# Minibinder variants against the KdsD arabinose 5-phosphate isomerase

The target is arabinose 5-phosphate isomerase KdsD from Pseudomonadota, an enzyme that supplies a precursor of the lipopolysaccharide sugar Kdo. The chain used here may be only one domain of it.

Target sequence: MLVANILGVKGTEVMTVRPADTVRNVARRLVQENVGALVVSSGGNTLDGIISERDISRGVAMYGENICSLRVSDLMTQGVVTCAPDDAISDTARVMTERRIRHIPVKDGARIVGIISIGDILKYRLDEVMLETRVLRDIAMVSR

Starting binder, 82 residues: NHKKEEEEEEEEEKEKEAEILQQLLKEVDEAHRKALRYFVKFLDAQENGKSPNTDEVVKFLQKAQDLEDAYFDEIEKFLAKQ

This is the structural model for those sequences.
């Protein structure tokens, strides 16, 4: 099961914000779009980072009321781990679990083609585990 | 048949585990959404010339983070079983 399988279900539109956008604007956009994270891009296929509900919570804890004067670039996660459409979801899930991240951008070469969540992967992984268990059981019965 | 009965039993157990994990993830997502809605309400109050504080927002955001940490402990165990 590949990352591309999740993208096929979710579509290919990528919601982005700019590094210079305000924290106010991104917080409202997360609520409006009902998403936990957005890609930060200064333009084109540039991946500057990711901004998430978690980044905002850390910002509120660190800056208190002053968070309202900050920009996305002040809170975003940089150096973002990415995955590719032909990556296995099991490998992607391992990375996300090890790094305790809920969202991961998907890149196809230089292009940002989506963002997937641990919830998306968990759903597919649970379905895969259930199918895999039945197949392994059938093989064991045949093989002695 | 014993083989059919074993397969049905294991499938049911995996489905129950999947449902529990999906519900826990839903709780994490709902906690984060709640905290974010309170933060937006804080922003709105500030823009209307009021002097809100961040205590309630910080409390809800911390609770959401605590649930997320607990969730990652559980999903790590589940994925390790496979």
């Amino acid at each position: 099961m590949l990352v591309a399988n999740i993208l096929g279900v979710k579509g290919t539109e990528v919601m982005t914000v700019r590094p210079a956008d305000t924290v106010r604007n991104v917080a409202r956009r997360l609520v409006q779009e009902n998403v936990g994270a957005l890609v930060v891009s200064s333009g084109g296929n540039t991946l500057d980072g990711i901004i998430s509900e978690r980044d905002i919570s850390r910002g509120v804890a660190m800056y208190g009321e002053n968070i309202c004067s900050l920009r996305v670039s002040d809170l975003m996660t940089q150096g973002v781990v990415t995955c590719a459409p032909d990556d296995a979801i099991s490998d992607t899930a391992r990375v996300m679990t090890e790094r305790r991240i809920r969202h991961i951008p998907v890149k196809d070469g230089a292009r940002i083609v989506g963002i997937i969540s641990i919830g998306d992967i968990l759903k597919y992984r649970l379905d895969e585990v259930m199918l895999e268990t039945r197949v392994l059981r059938d093989i064991a019965m045949v093989s002695r | 048949n014993h083989k059919k009965e074993e397969e049905e039993e294991e499938e049911e157990e995996k489905e129950k585990e999947a449902e529990i994990l999906q519900q826990l993830l839903k709780e994490v997502d709902e906690a984060h959404r709640k905290a974010l809605r309170y933060f937006v309400k804080f922003l709105d109050a500030q823009e209307n010339g009021k002097s809100p504080n961040t205590d309630e927002v910080v409390k809800f955001l911390q609770k959401a983070q605590d649930l997320e940490d607990a969730y990652f402990d559980e999903i790590e165990k589940f994925l390790a079983k496979q």

Structures and outcomes alike were computed, not measured: the effect of each mutation was inferred from how a structure prediction model scored the interface.

## The site

The binder lays two helices against the target. Helix 1 is long and supplies most of the contacts; helix 2 runs back beside it. In the starting model, binder residues L36 and F39 sat at the greasy centre, against target residues A27, L30, V31, I56, V60 and I67. Around that centre the target is rich in arginine: R24 and R28 faced binder acids D44 and E47, while R54, R100 and R102 faced D29, E68, D73 and E76. Binder R33 sat at the edge, hydrogen-bonded to target N34. Further along, target helix residues L122, R125, L126 and M130 met the first half of helix 1 and the end of helix 2.

## E68D

E68, on helix 2 of the binder, formed salt bridges with target R54 and R102. E68D kept the negative charge on a side chain one carbon shorter. The variant was predicted to be harmless, level with the starting design, which stayed the current lead. D68 held its salt bridge with R102 but no longer reached R54. The surviving charge pair probably explains why so little changed.

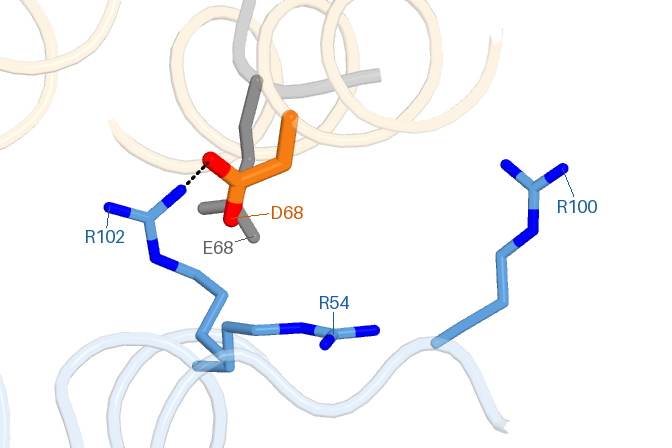
E68D beside target R54, R100 and R102, with the old side chain in gray, the new one in orange and the target in blue. Each close-up shows one of several predicted models, with close polar atoms joined by dashes; the discussion ignores those that don't recur across predictions.

## L36M

L36 sat mid-helix 1 in the hydrophobic centre, touching target A27, L30, V31 and I56. L36M exchanged a branched side chain for a longer, unbranched one. This variant came out ahead of the current lead in the prediction, and M36 was carried forward. M36 kept all four contacts and added one with target E53. Methionine's length and flexibility may let it cover slightly more of this surface while staying hydrophobic.

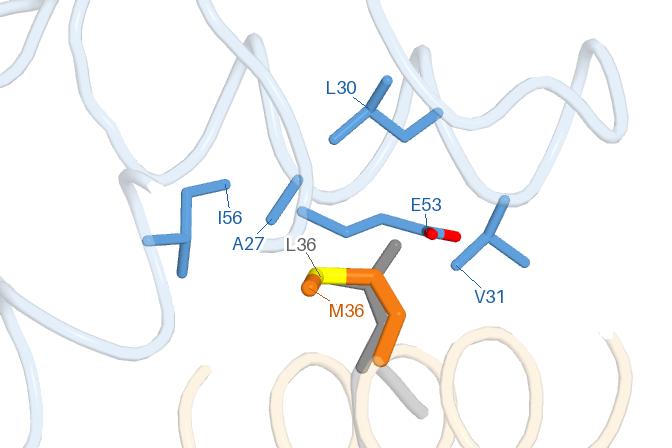
L36M among target A27, L30, V31, E53 and I56.

## E8Q

E8, near the start of helix 1, had no steady contact with the target. E8Q removed its negative charge and kept its size. Predicted affinity was essentially unchanged, so the current lead stood. Q8 now touched target R137, though without a salt bridge. A position that contributed little beforehand had little to lose, which is the likeliest reading.

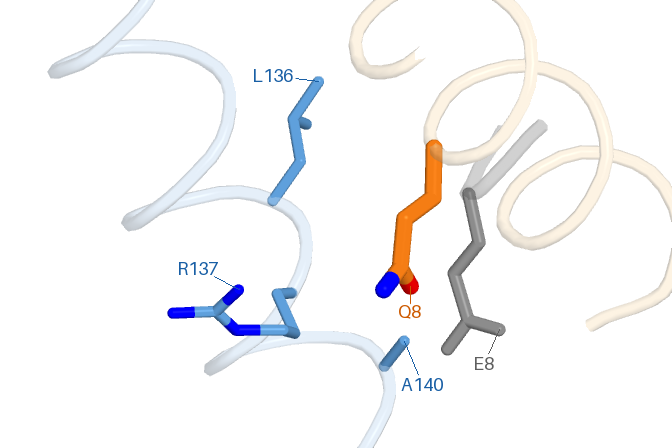
E8Q near target L136, R137 and A140, with the old binder laid onto the new pose.

## R33Y with L61A

R33, at the edge of helix 1, hydrogen-bonded to target N34, and L61, on helix 2, sat against target S57 and V60. R33Y put an aromatic ring in place of a positive charge; L61A cut a large hydrophobic side chain down to a methyl group. Together they were predicted to bind more weakly than the current lead, and neither was kept. Y33 touched target V31 instead of N34, and A61 kept only S57. Both mutations gave up a contact, so this pair alone cannot say which one mattered.

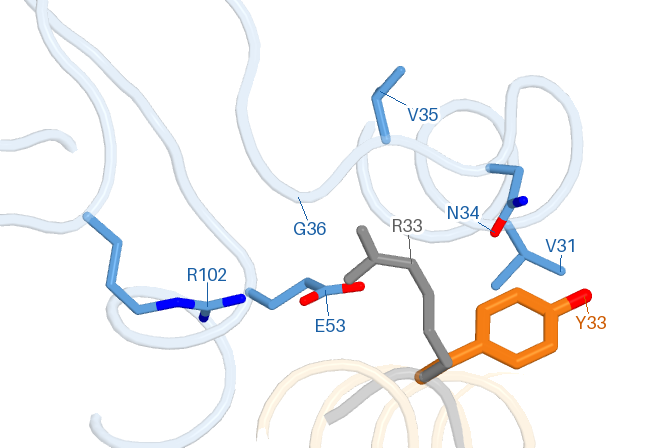
R33Y near target V31, N34, V35, G36, E53 and R102.

## V40L with F42K

Both residues are on helix 1. V40 rested on target A27 and R28, and F42 on E65 and C68. V40L enlarged a hydrophobic side chain, while F42K replaced an aromatic ring with a positive charge. The variant matched the current lead in the prediction, which therefore did not change. L40 gained a contact with target V31, whereas K42 had no steady contact at all. The extra hydrophobic contact may have offset the lost one, but the two were not separated.

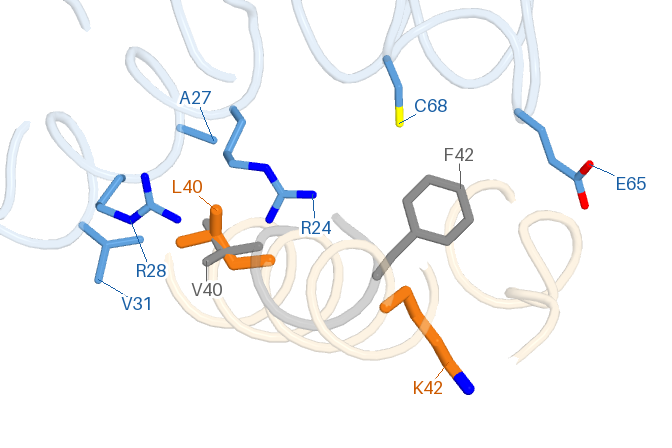
V40L and F42K near target R24, A27, R28, V31, E65 and C68.

## K14E with L43W

K14, in the first half of helix 1, lay against target V129, and L43, further along, against R24 and C68. K14E reversed a charge; L43W brought in a much larger aromatic side chain. The pair was predicted to diminish binding, and the current lead was retained. E14 made only marginal contact with V129, while W43 reached two more target residues, V23 and I67. More contacts at position 43 evidently did not rescue the variant, and the contacts do not show which mutation cost it.

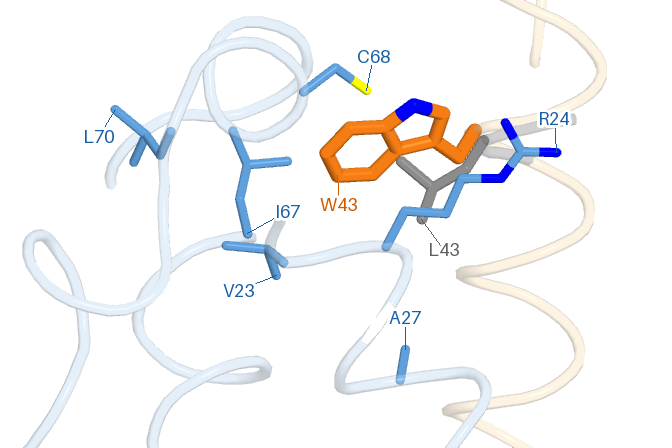
L43W against target V23, R24, A27, I67, C68 and L70.

## R33Y

Here R33Y stood alone, again replacing the arginine that hydrogen-bonded to target N34. It fell far behind the current lead in the prediction and was dropped. Y33 touched target V31 and N34 but made no hydrogen bond, and the nearby salt bridge between binder D29 and target R102 also disappeared. A mostly hydrophobic ring is probably a poor substitute for a charged, hydrogen-bonding side chain at this polar edge. On its own, then, R33Y was predicted to be harmful, which makes it a plausible contributor to the earlier result with L61A.

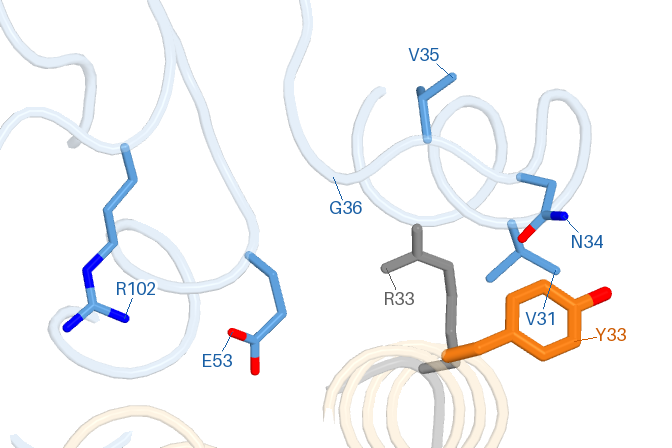
R33Y as a single mutation, near target V31, N34, V35, G36, E53 and R102.

## R33Q with Y71F

The same arginine became glutamine, which is neutral but still polar. On helix 2, Y71, which touched target L122, lost its hydroxyl group through Y71F. Predicted binding held steady, and the current lead remained in place. Q33 touched N34 and hydrogen-bonded to target E53 and to the backbone of V35, while F71 shifted to target I118. Retained hydrogen bonding is a reasonable explanation for why glutamine was tolerated where tyrosine was not, although Y71F could have masked a small effect.

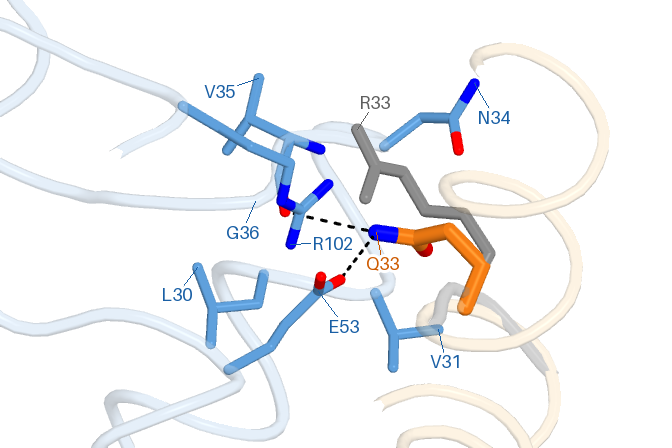
R33Q near target L30, V31, N34, V35, G36, E53 and R102.

## R33Y with D69N

R33Y came up once more, this time with D69N on helix 2. D69 had only a marginal contact with target R100, and asparagine removed its negative charge. The variant came out behind the current lead, which was kept. Y33 touched V31 and lost the hydrogen bond to N34, while N69 was as marginal as D69 had been. The loss at position 33 is the simpler explanation, given the result for R33Y alone, but D69N was never tested by itself.

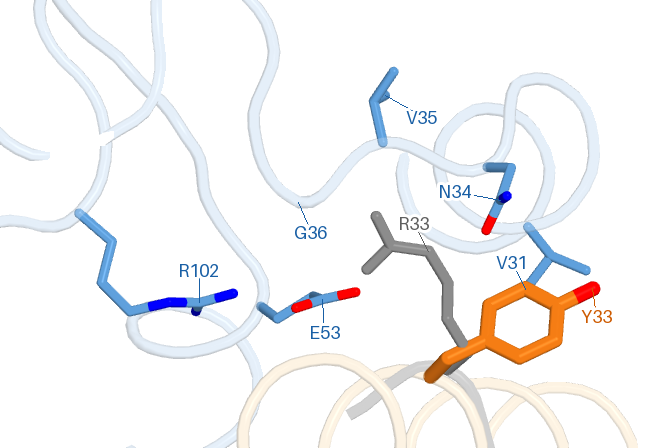
R33Y near target V31, N34, V35, G36, E53 and R102, from the variant that also carried D69N.

## R33E

R33E reversed the charge at the position that hydrogen-bonded to target N34. Predicted affinity decreased sharply, and the current lead was unchanged. E33 had no steady contact with the target. Target E53 is close by, so a second negative charge here would be expected to be repelled rather than held.

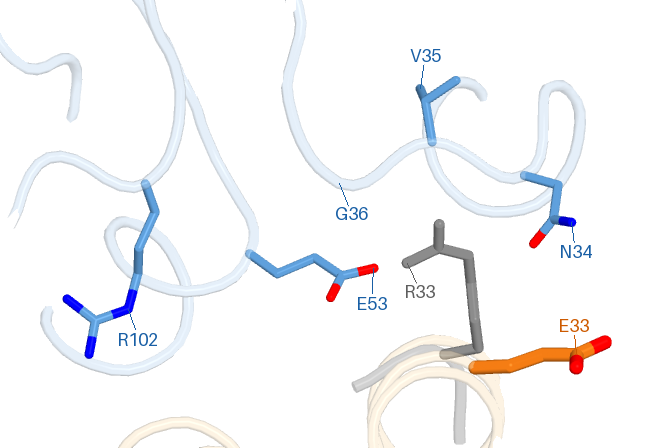
R33E near target N34, V35, G36, E53 and R102.

## D44E with E47Y

These helix 1 acids faced the target's arginines: D44 paired with R28, and E47 with R24. D44E lengthened one acid, and E47Y replaced the other with a neutral aromatic. The outcome was level with the current lead, so neither mutation was adopted. E44 formed salt bridges with both R24 and R28, while Y47 kept only a nonpolar contact with R24. The longer acid probably made up for the charge lost next to it.

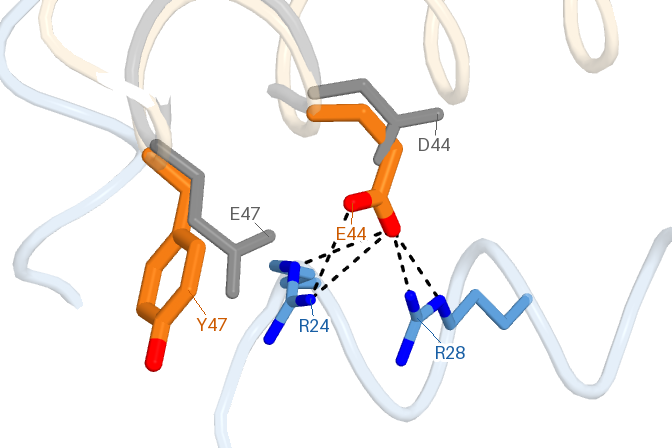
D44E and E47Y facing target R24 and R28.

## H32Y

H32, on helix 1, touched target E53 and R102 and hydrogen-bonded to R102. H32Y introduced a larger aromatic ring with a hydroxyl group. The variant was predicted to bind more tightly than the current lead, and Y32 was carried forward alongside M36. Y32 gave up the hydrogen bond but touched E53, R54 and R102. A broad aromatic face is a favourable neighbour for arginine, which may be worth more here than the single hydrogen bond.

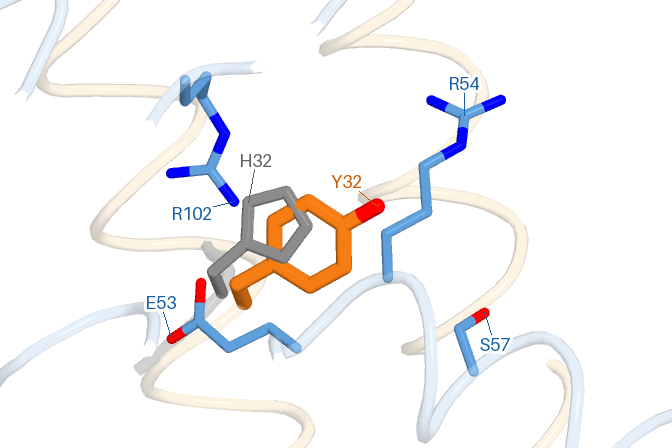
H32Y beside target E53, R54, S57 and R102.

## V28I

V28, one helical turn before Y32, lay against target R102. V28I added a single carbon. It was predicted to weaken binding, and the current lead held. Rather than filling more space, I28 made only a slight contact with R102, and binder F72 lost its contact with target I101. The extra bulk may fit poorly beside R102, though these small changes explain the result only in part.

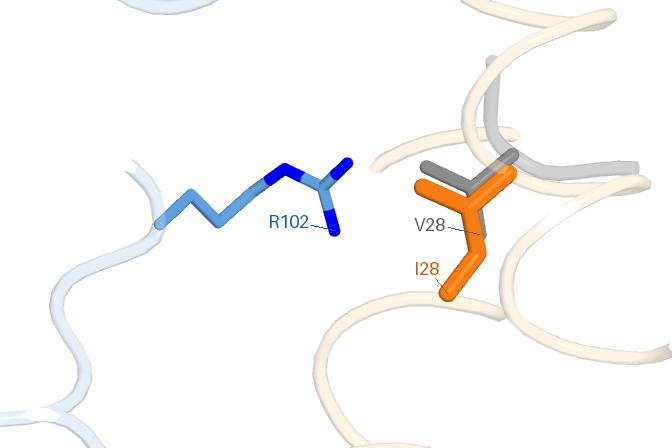
V28I next to target R102.

## Q22Y with M36W

Q22, on helix 1, brushed target L122, K123 and L126, and M36 touched E53 and I56. Q22Y and M36W both introduced large aromatic side chains. Predicted binding dropped steeply, and the current lead was kept. The model could not place either new side chain reliably, so there are no new contacts to interpret. Too much bulk is a fair suspicion, but the two mutations cannot be told apart.

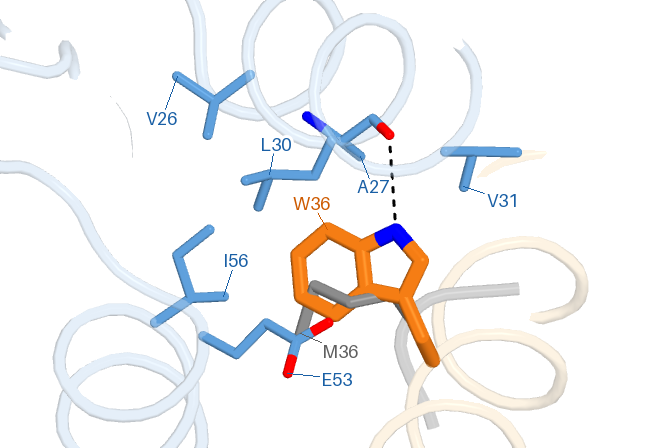
M36W near target V26, A27, L30, V31, E53 and I56.

## A18L with Y71F

A18, on helix 1, made a small contact with target L126, and Y71 on helix 2 lay against I118. A18L lengthened a short hydrophobic side chain; Y71F again removed a hydroxyl group. The pair was predicted to boost binding, and both mutations joined the current lead. L18 touched target R125, L126 and V129, and F71 touched I118 and L122. Greater hydrophobic contact on a largely hydrophobic stretch is the likely reason. How the gain divides between the two is unknown.

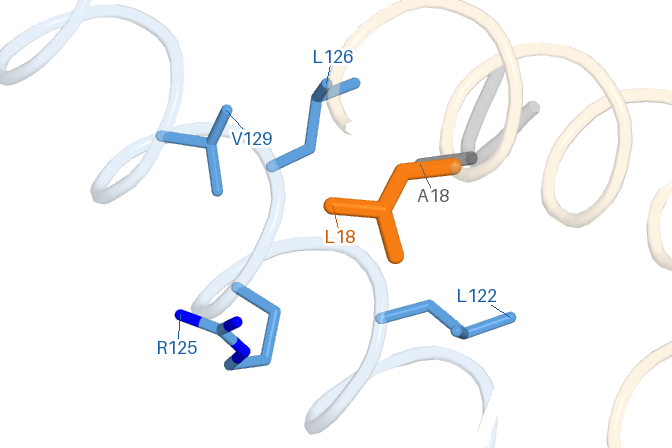
A18L against target L122, R125, L126 and V129.

## T54V with D73N

Both residues are on helix 2. T54 touched target G64, and D73 formed a salt bridge with R100. T54V exchanged a hydroxyl for a methyl group, and D73N removed a charge. The prediction showed no meaningful difference, so the current lead stayed as it was. V54 touched G64 and E65, and N73 hydrogen-bonded to R100. That hydrogen bond may have stood in for the salt bridge.

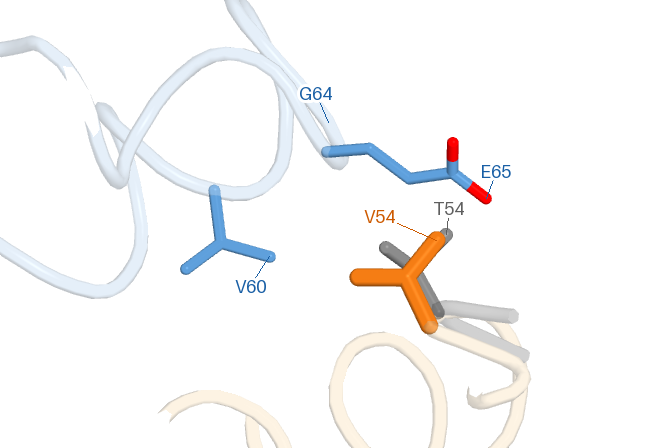
T54V near target V60, G64 and E65.

## The final design

The overall best design carries L36M, H32Y, A18L and Y71F, and is predicted to bind far more tightly than the starting design.

Final binder: NHKKEEEEEEEEEKEKELEILQQLLKEVDEAYRKAMRYFVKFLDAQENGKSPNTDEVVKFLQKAQDLEDAFFDEIEKFLAKQ

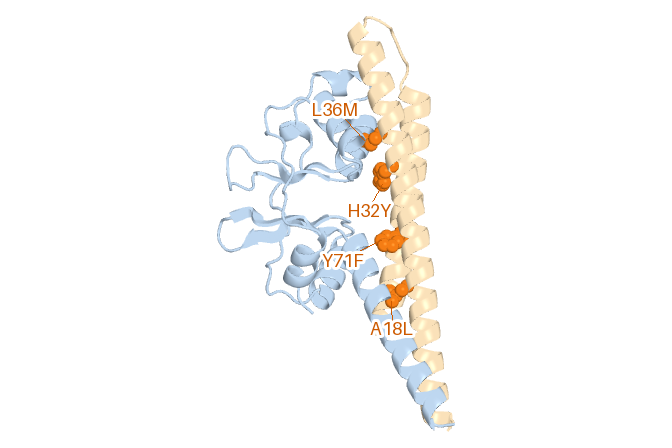
The whole final complex, with the target in pale blue, the binder in pale orange and the side chains that differ from the start as orange spheres.

## What this target wants from a binder

The predictions favor a hydrophobic spine along helix 1. Position 36 suits a flexible, medium-sized side chain such as methionine, and F39 fills the pocket formed by target V23, A27, I56, V60 and I67 in the final model. Leucine at 18 and phenylalanine at 71 extend the greasy contact towards L122, L126 and V129, though their gain was seen only as a pair.

Around the spine, the target's arginines call for acids and aromatics. D29 and E68 pair with R102, D44 and E47 with R24, and D73 and E76 with R100. Single changes among these acids can be absorbed when a neighbour or a hydrogen bond takes over. Tyrosine at 32 suits the surface around E53 and R102.

Position 33 needs a polar side chain that can hydrogen-bond near N34. Arginine served well and glutamine was tolerated in company with Y71F, but tyrosine and glutamate are best avoided. The predictions also speak against isoleucine at 28, and they urge caution about large aromatics at 22, 36 and 43, where the poor results came from paired mutations.